Interviewer: Which surface of this thiol:disulfide interchange protein from Pseudomonadota does the minibinder cover?

Designer: A patch of helices, with a neighboring strand and loop, which the binder meets mainly with its four-stranded sheet. All the structures and binding outcomes here are computer predictions, not measurements.

Interviewer: The target sequence is: MTIRRILSALVLVLGLARAAGAAEYEPLAQPLPTADPAKVEVVEVFWYGCPHCYRLLPYMERWLRHKPDYVLYRRLPGILRPEWALHARAYYTAEILGVADELHRPLFDAIHAERRPLDTEQALEDFFAEHGVDREAFRRTFRSFAVETRVRQARALMQRYGVQGTPTVIVNGKYRTDGSMAGSYADLVRVVQQLVEREAEALRR

The binder starts as: DDLDYERFVIRHGDRSLVMDVAFEDGVYRLLAEVMDSDGRLLDIKAFKTRDPDAVLRKMREYARRFRR

Modelled complex:
Amino acid sequence: MTIRRILSALVLVLGLARAAGAAEYEPLAQPLPTADPAKVEVVEVFWYGCPHCYRLLPYMERWLRHKPDYVLYRRLPGILRPEWALHARAYYTAEILGVADELHRPLFDAIHAERRPLDTEQALEDFFAEHGVDREAFRRTFRSFAVETRVRQARALMQRYGVQGTPTVIVNGKYRTDGSMAGSYADLVRVVQQLVEREAEALRR
Amino acid sequence: DDLDYERFVIRHGDRSLVMDVAFEDGVYRLLAEVMDSDGRLLDIKAFKTRDPDAVLRKMREYARRFRR
């Protein structure tokens, strides 16, 4: 056994350990054009039933209060299991009816703090009505071809983004990060801000 | 390998048209969304077909109407 073989094995082990422990984000396999190429897009992939998404909410709300005008923030309802499709339909219904931002925290509060599962169309209709949404408008929109198409597209988009859990954040159609990669929800926001600043600088070139 | 999801984006003034095309089970699904500079949804159209040329014609129709 030679000293060179021992040193080579040690260097390889140290290199692999450093690379494995350093990744706070990953590039997408195939970048996707953003909704506005003049801005840096930030997409939060969420599920209303996700406890981790609920815990992230105050951190994202704080970051959004200080969001620069060159950042475009968007939400994508995650569909990692078939039953999540119901909440994706609710999100797109709220978006078409112009109440998605208004209902975002209330929906999370109802599920996680008030222990209301909101896991049927009727329960979601009742919740929307409690918040001033006309029941017929909800039913018509919830069952519409437009919402059905958006739910199908959301499934495809999650695969394109390589999303494996929620919450996940996609920066500028190029990078993916989550709480596990970043280490905490505070660090997730820090990583997102760092990627945003880098992408903004690249846009100005 | 088959492309199953593509996005096309057109800007006009302070608005964007985002057209997503997905292919699944022999069906093309086109989603066209118009957004303002804050990302608020202003309009949405959906279209499906088995004919790829119909997808292209519809995309050109949506783009033409958006630029007006």

Each mutant is made from the best design so far, the template, and compared with it. Does Tyr5Glu push affinity up or down?

Designer: Far down, in the prediction. The binder's Tyr5 sits in a loop, resting against the target's Leu32, Ala156 and Leu157, with a backbone hydrogen bond to Arg160. The mutant cannot be placed reliably, so its contacts are unknown, but a charged carboxylate probably suits this greasy patch poorly.

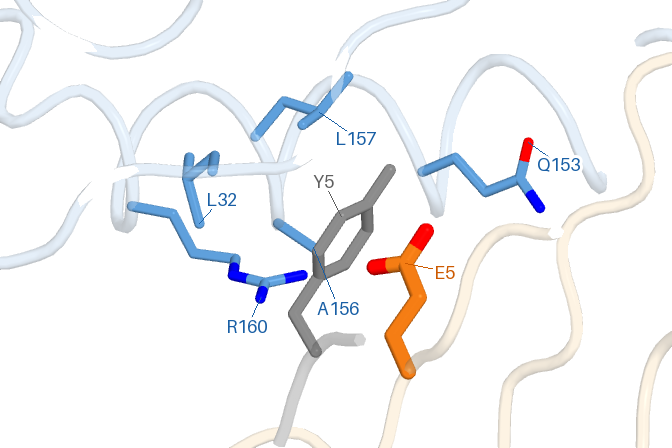
Tyr5Glu, with the old side chain gray, the new one orange, and target residues including Leu32, Ala156 and Leu157 blue. Dashes in these pictures mark polar contacts in a single prediction; the text goes by what most predictions agree on, which may be fewer bonds.

Interviewer: Describe how the Ile44Val mutant binds compared with the template.

Designer: It is predicted to bind more tightly, and becomes the template. On the fourth strand, Ile44 lies against the target's Arg150; valine keeps that contact and adds Ile96. Being one carbon smaller but still beta-branched, it may let the sheet settle closer.

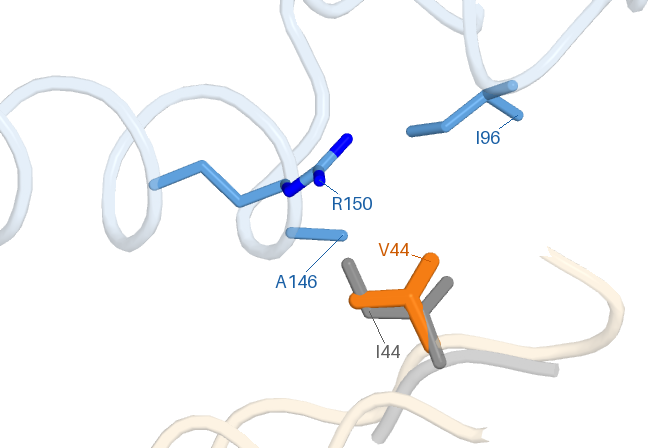
Ile44Val beside target Ile96, Ala146 and Arg150.

Interviewer: Can you tell me whether Val44Asn with Lys48Arg damages the interface?

Designer: Yes, predicted binding suffers badly. Asn44 only grazes the target's Ile96, Ala146 and Arg150, and the binder's Leu41 loses Ile96. Further along the strand, Arg48 meets the target's Phe145 as lysine does. I suspect the polar amide at a hydrophobic contact, though the two changes aren't separated.

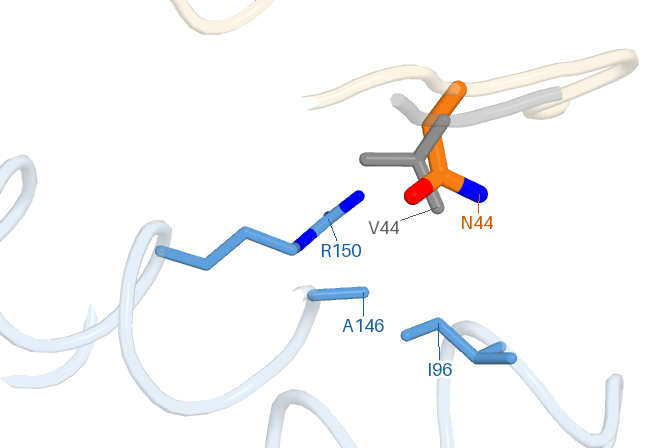
Val44Asn beside target Ile96, Ala146 and Arg150.

Interviewer: I'd welcome your opinion on which way Val44Leu moves affinity.

Designer: Down, by the computation. Leucine still touches the target's Ile96 and Arg150, but the binder's Leu41 comes away from target Glu95 and Ile96. Hydrophobicity alone seems insufficient: compact valine may fit beside its neighbors better than either larger residue.

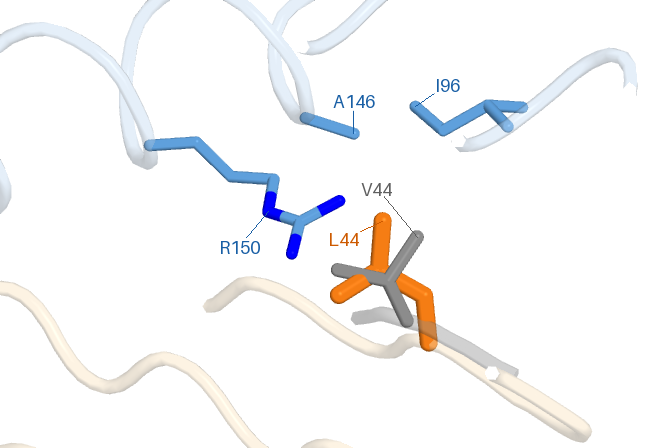
Val44Leu with target Ile96, Ala146 and Arg150.

Interviewer: How does Phe47Tyr compare with the template?

Designer: Its predicted binding is about the same, so Phe47 stays. Either ring on this fourth-strand position merely brushes the target's Phe145, which presumably leaves the added hydroxyl little to do.

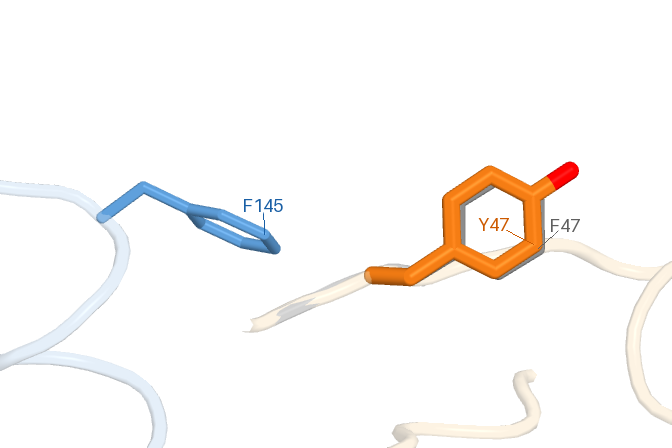
Phe47Tyr near target Phe145.

Interviewer: Does Arg7Thr harm the interface?

Designer: Yes, binding is expected to fall sharply. On the first strand, Arg7 lies against the target's Leu32 and Pro33 and hydrogen-bonds to the Pro33 backbone. The mutant has no dependable bound arrangement. Threonine is probably too short to replace those contacts, which seem to outweigh arginine's closeness to the like-charged target Arg74.

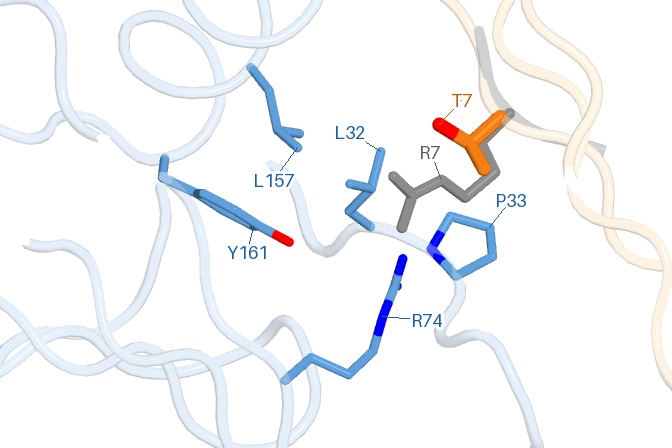
Arg7Thr laid onto the template's pose, near target Leu32, Pro33 and Arg74.

Interviewer: Does Asp20Asn raise or lower affinity?

Designer: It lowers predicted affinity. On the second strand, both residues make a backbone hydrogen bond to the target's Gln153, so the contacts don't explain it. The lost negative charge might matter on this arginine-rich surface.

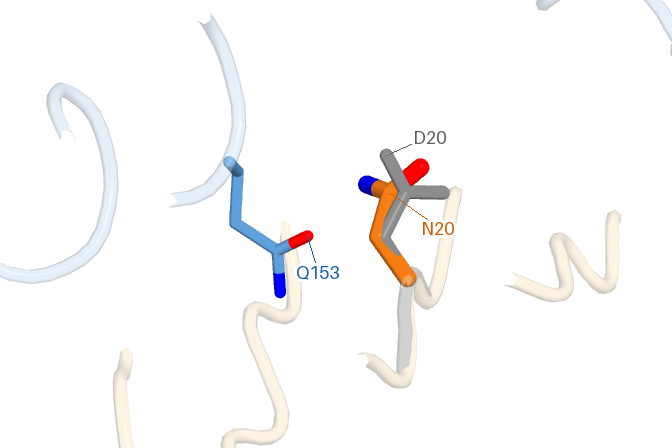
Asp20Asn beside target Gln153.

Interviewer: Describe the binding of Val9Gln combined with Asp20Ser.

Designer: It is modelled as weaker than the template's. Val9, on the first strand, touches the target's Ala35; glutamine keeps that, hydrogen-bonds to its backbone and reaches Pro37. Ser20 retains the backbone bond to target Gln153. However, the binder's Arg7 loses its Leu32 contact and Pro33 bond, bonding instead to the target's Tyr161. New contacts may come at a neighbor's expense, though either change could be responsible.

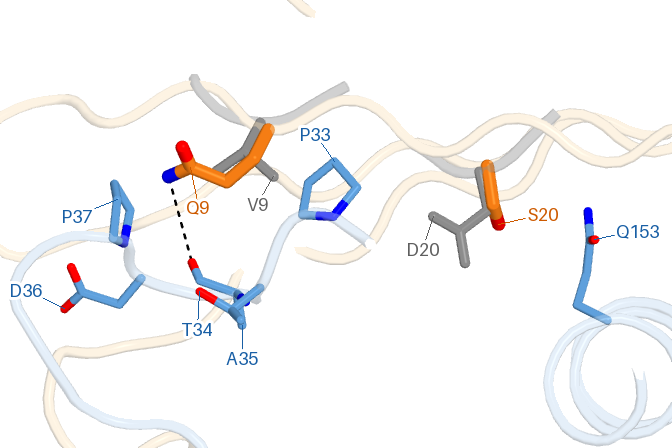
Val9Gln and Asp20Ser with target Pro33, Ala35, Pro37 and Gln153.

Interviewer: Would Leu41Phe damage the interface?

Designer: Yes, computed binding suffers greatly. From its loop, Leu41 nestles against the target's Glu95 and Ile96. Phenylalanine lies against Arg150 instead, and the binder's Val44 also loses target Ile96. The rigid ring appears too bulky for leucine's place.

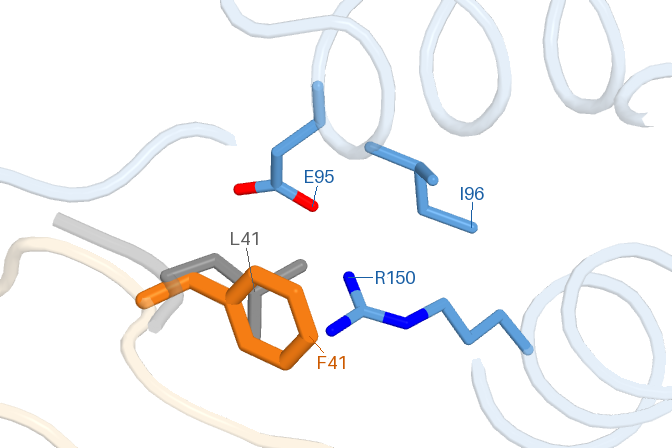
Leu41Phe with target Glu95, Ile96 and Arg150.

Interviewer: Which way do Arg29Tyr and Met35Tyr together push affinity?

Designer: Up, in the prediction, and both third-strand changes enter the template. Tyr29 keeps arginine's contact with the target's Arg152 without putting two positive charges together, and the binder's Glu24 regains a salt bridge to that residue. Tyr35 rests on target Arg74 as methionine does, adding hydrogen bonds to Arg74 and Arg150, although the binder's Glu33 loses its bridge to Arg74. Both changes make chemical sense, but neither can be credited alone.

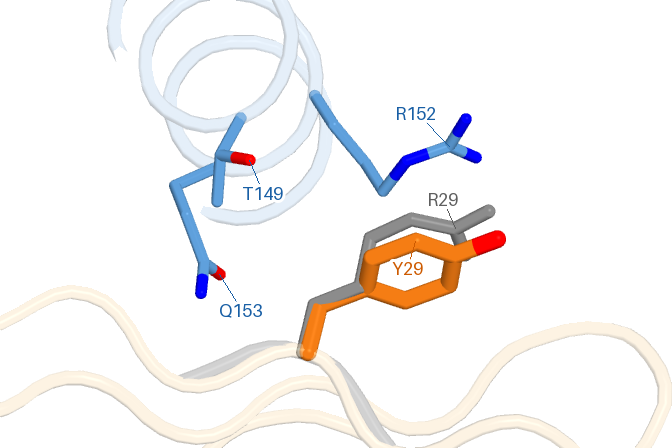
Arg29Tyr with target Thr149, Arg152 and Gln153.

Interviewer: How does the Arg11Trp mutant bind by comparison?

Designer: More weakly, the model predicts. Arg11, on the first strand, touches the target's Asp36 and Pro37 and forms a salt bridge with Asp36. Tryptophan only leans on Asp36, and the binder's Arg7 loses its bond to target Pro33. Bulk seems a poor substitute for the charge pair.

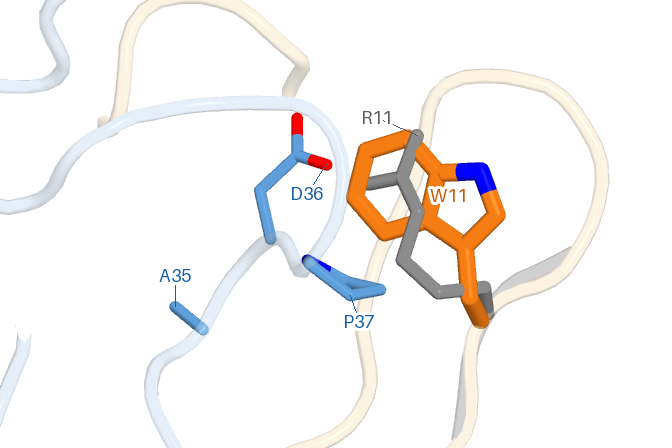
Arg11Trp beside target Ala35, Asp36 and Pro37.

Interviewer: Can you tell me whether Tyr5Phe harms the interface?

Designer: No, it is predicted to benefit binding, and it joins the template. The ring keeps the target's Leu32, Ala156 and Leu157 and now also presses against Gln153 and Arg160, though the backbone hydrogen bond goes. The binder's Leu3 reaches target Gln159 too. Without its hydroxyl, the ring may sit more snugly in this largely nonpolar patch.

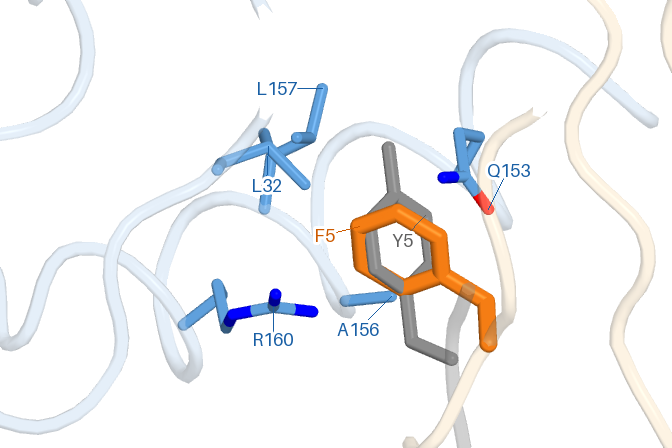
Tyr5Phe among target Leu32, Gln153, Ala156, Leu157 and Arg160.

Interviewer: Does Arg65Glu with Arg67Leu send affinity up or down?

Designer: Neither, it seems from the prediction, so the template stands. Both positions lie in the binder's helix and make no lasting contact with the target before or after.

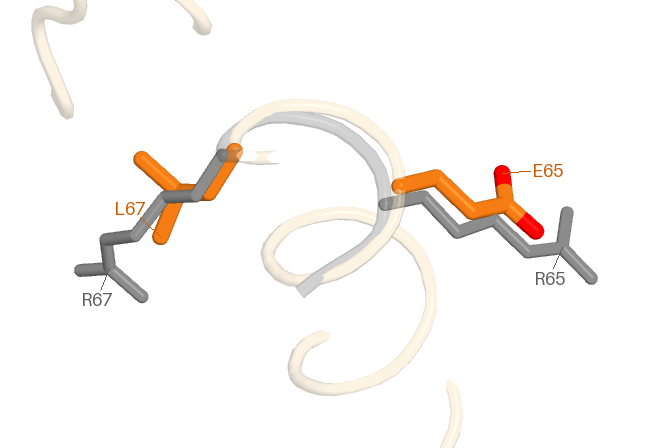
Arg65Glu and Arg67Leu, with no target residue close enough to draw.

Interviewer: Describe how Tyr29Glu binds relative to the template.

Designer: It is expected to bind more weakly. Glutamate keeps tyrosine's contact with the target's Arg152, adding a salt bridge there and a backbone hydrogen bond to Gln153. Yet the binder's Phe5 loses target Gln153 and Arg160, and its Leu3 loses target Gln159. The new pairing may shift the binder at the cost of packing elsewhere.

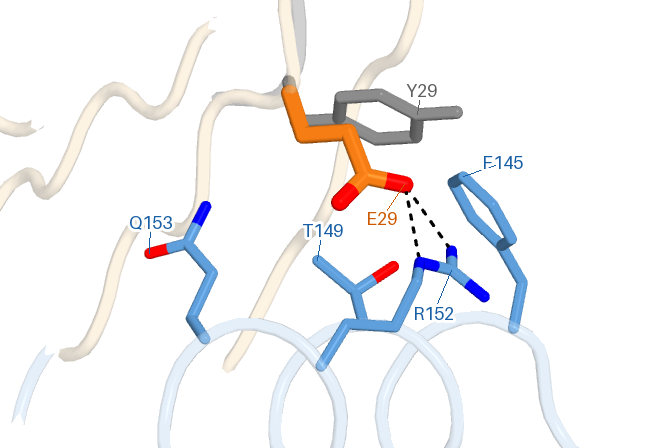
Tyr29Glu with target Phe145, Thr149, Arg152 and Gln153.

Interviewer: Do Ser16Arg and Ala46Leu together damage the interface?

Designer: Yes, modelled binding suffers severely. Ser16, on the second strand, touches the target's Ala35 and hydrogen-bonds to its backbone, while Ala46, on the fourth, sits against target Phe145 and Thr149. No trustworthy placement emerges for the mutant. Both changes put large side chains at close contacts, so crowding is plausible at either.

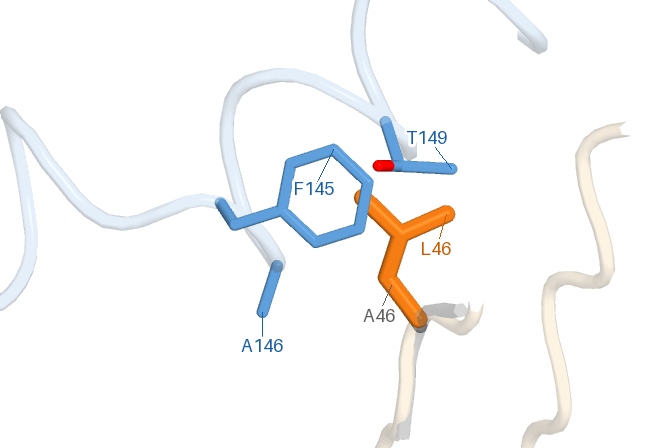
Ala46Leu laid onto the template's pose, near target Phe145, Ala146 and Thr149.

Interviewer: Which design comes out best overall?

Designer: The one carrying Tyr5Phe, Arg29Tyr, Met35Tyr and Ile44Val. Its predicted binding is far better than the starting design's, and its interface is modelled with confidence.

Its sequence is: DDLDFERFVIRHGDRSLVMDVAFEDGVYYLLAEVYDSDGRLLDVKAFKTRDPDAVLRKMREYARRFRR

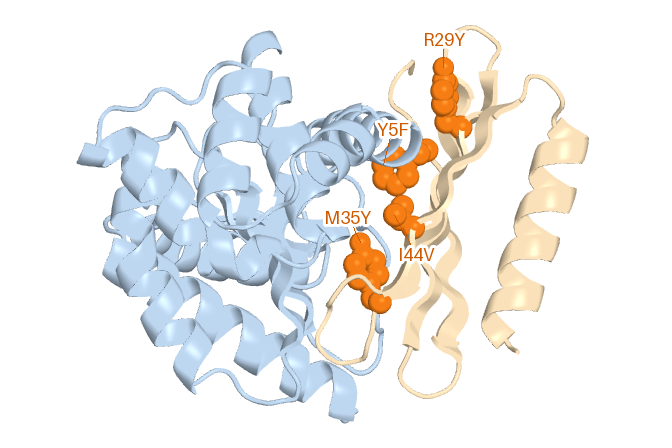
The final complex, with the target pale blue, the binder pale orange, and side chains that differ from the start as orange spheres.

Interviewer: So what does this target want from a binder?

Designer: The predictions favor closely fitted hydrophobic side chains in two places: phenylalanine at binder position 5, against the target's Leu32, Ala156 and Leu157, and leucine at 41 with valine at 44, around the target's Ile96. Along the target's loop, they favor arginines at 7 and 11, for the Pro33 backbone and the Asp36 charge. Aspartate is preferred at 20, and tyrosines at 29 and 35, judged as a pair, suit the target's Arg152, Arg74 and Arg150.

They argue against a negative charge at 5, either charge at 29, a short residue at 7, extra bulk at 41 or 44, and enlarging 16 and 46 together. Even a new salt bridge or hydrogen bond can accompany weaker predicted binding when established packing is lost.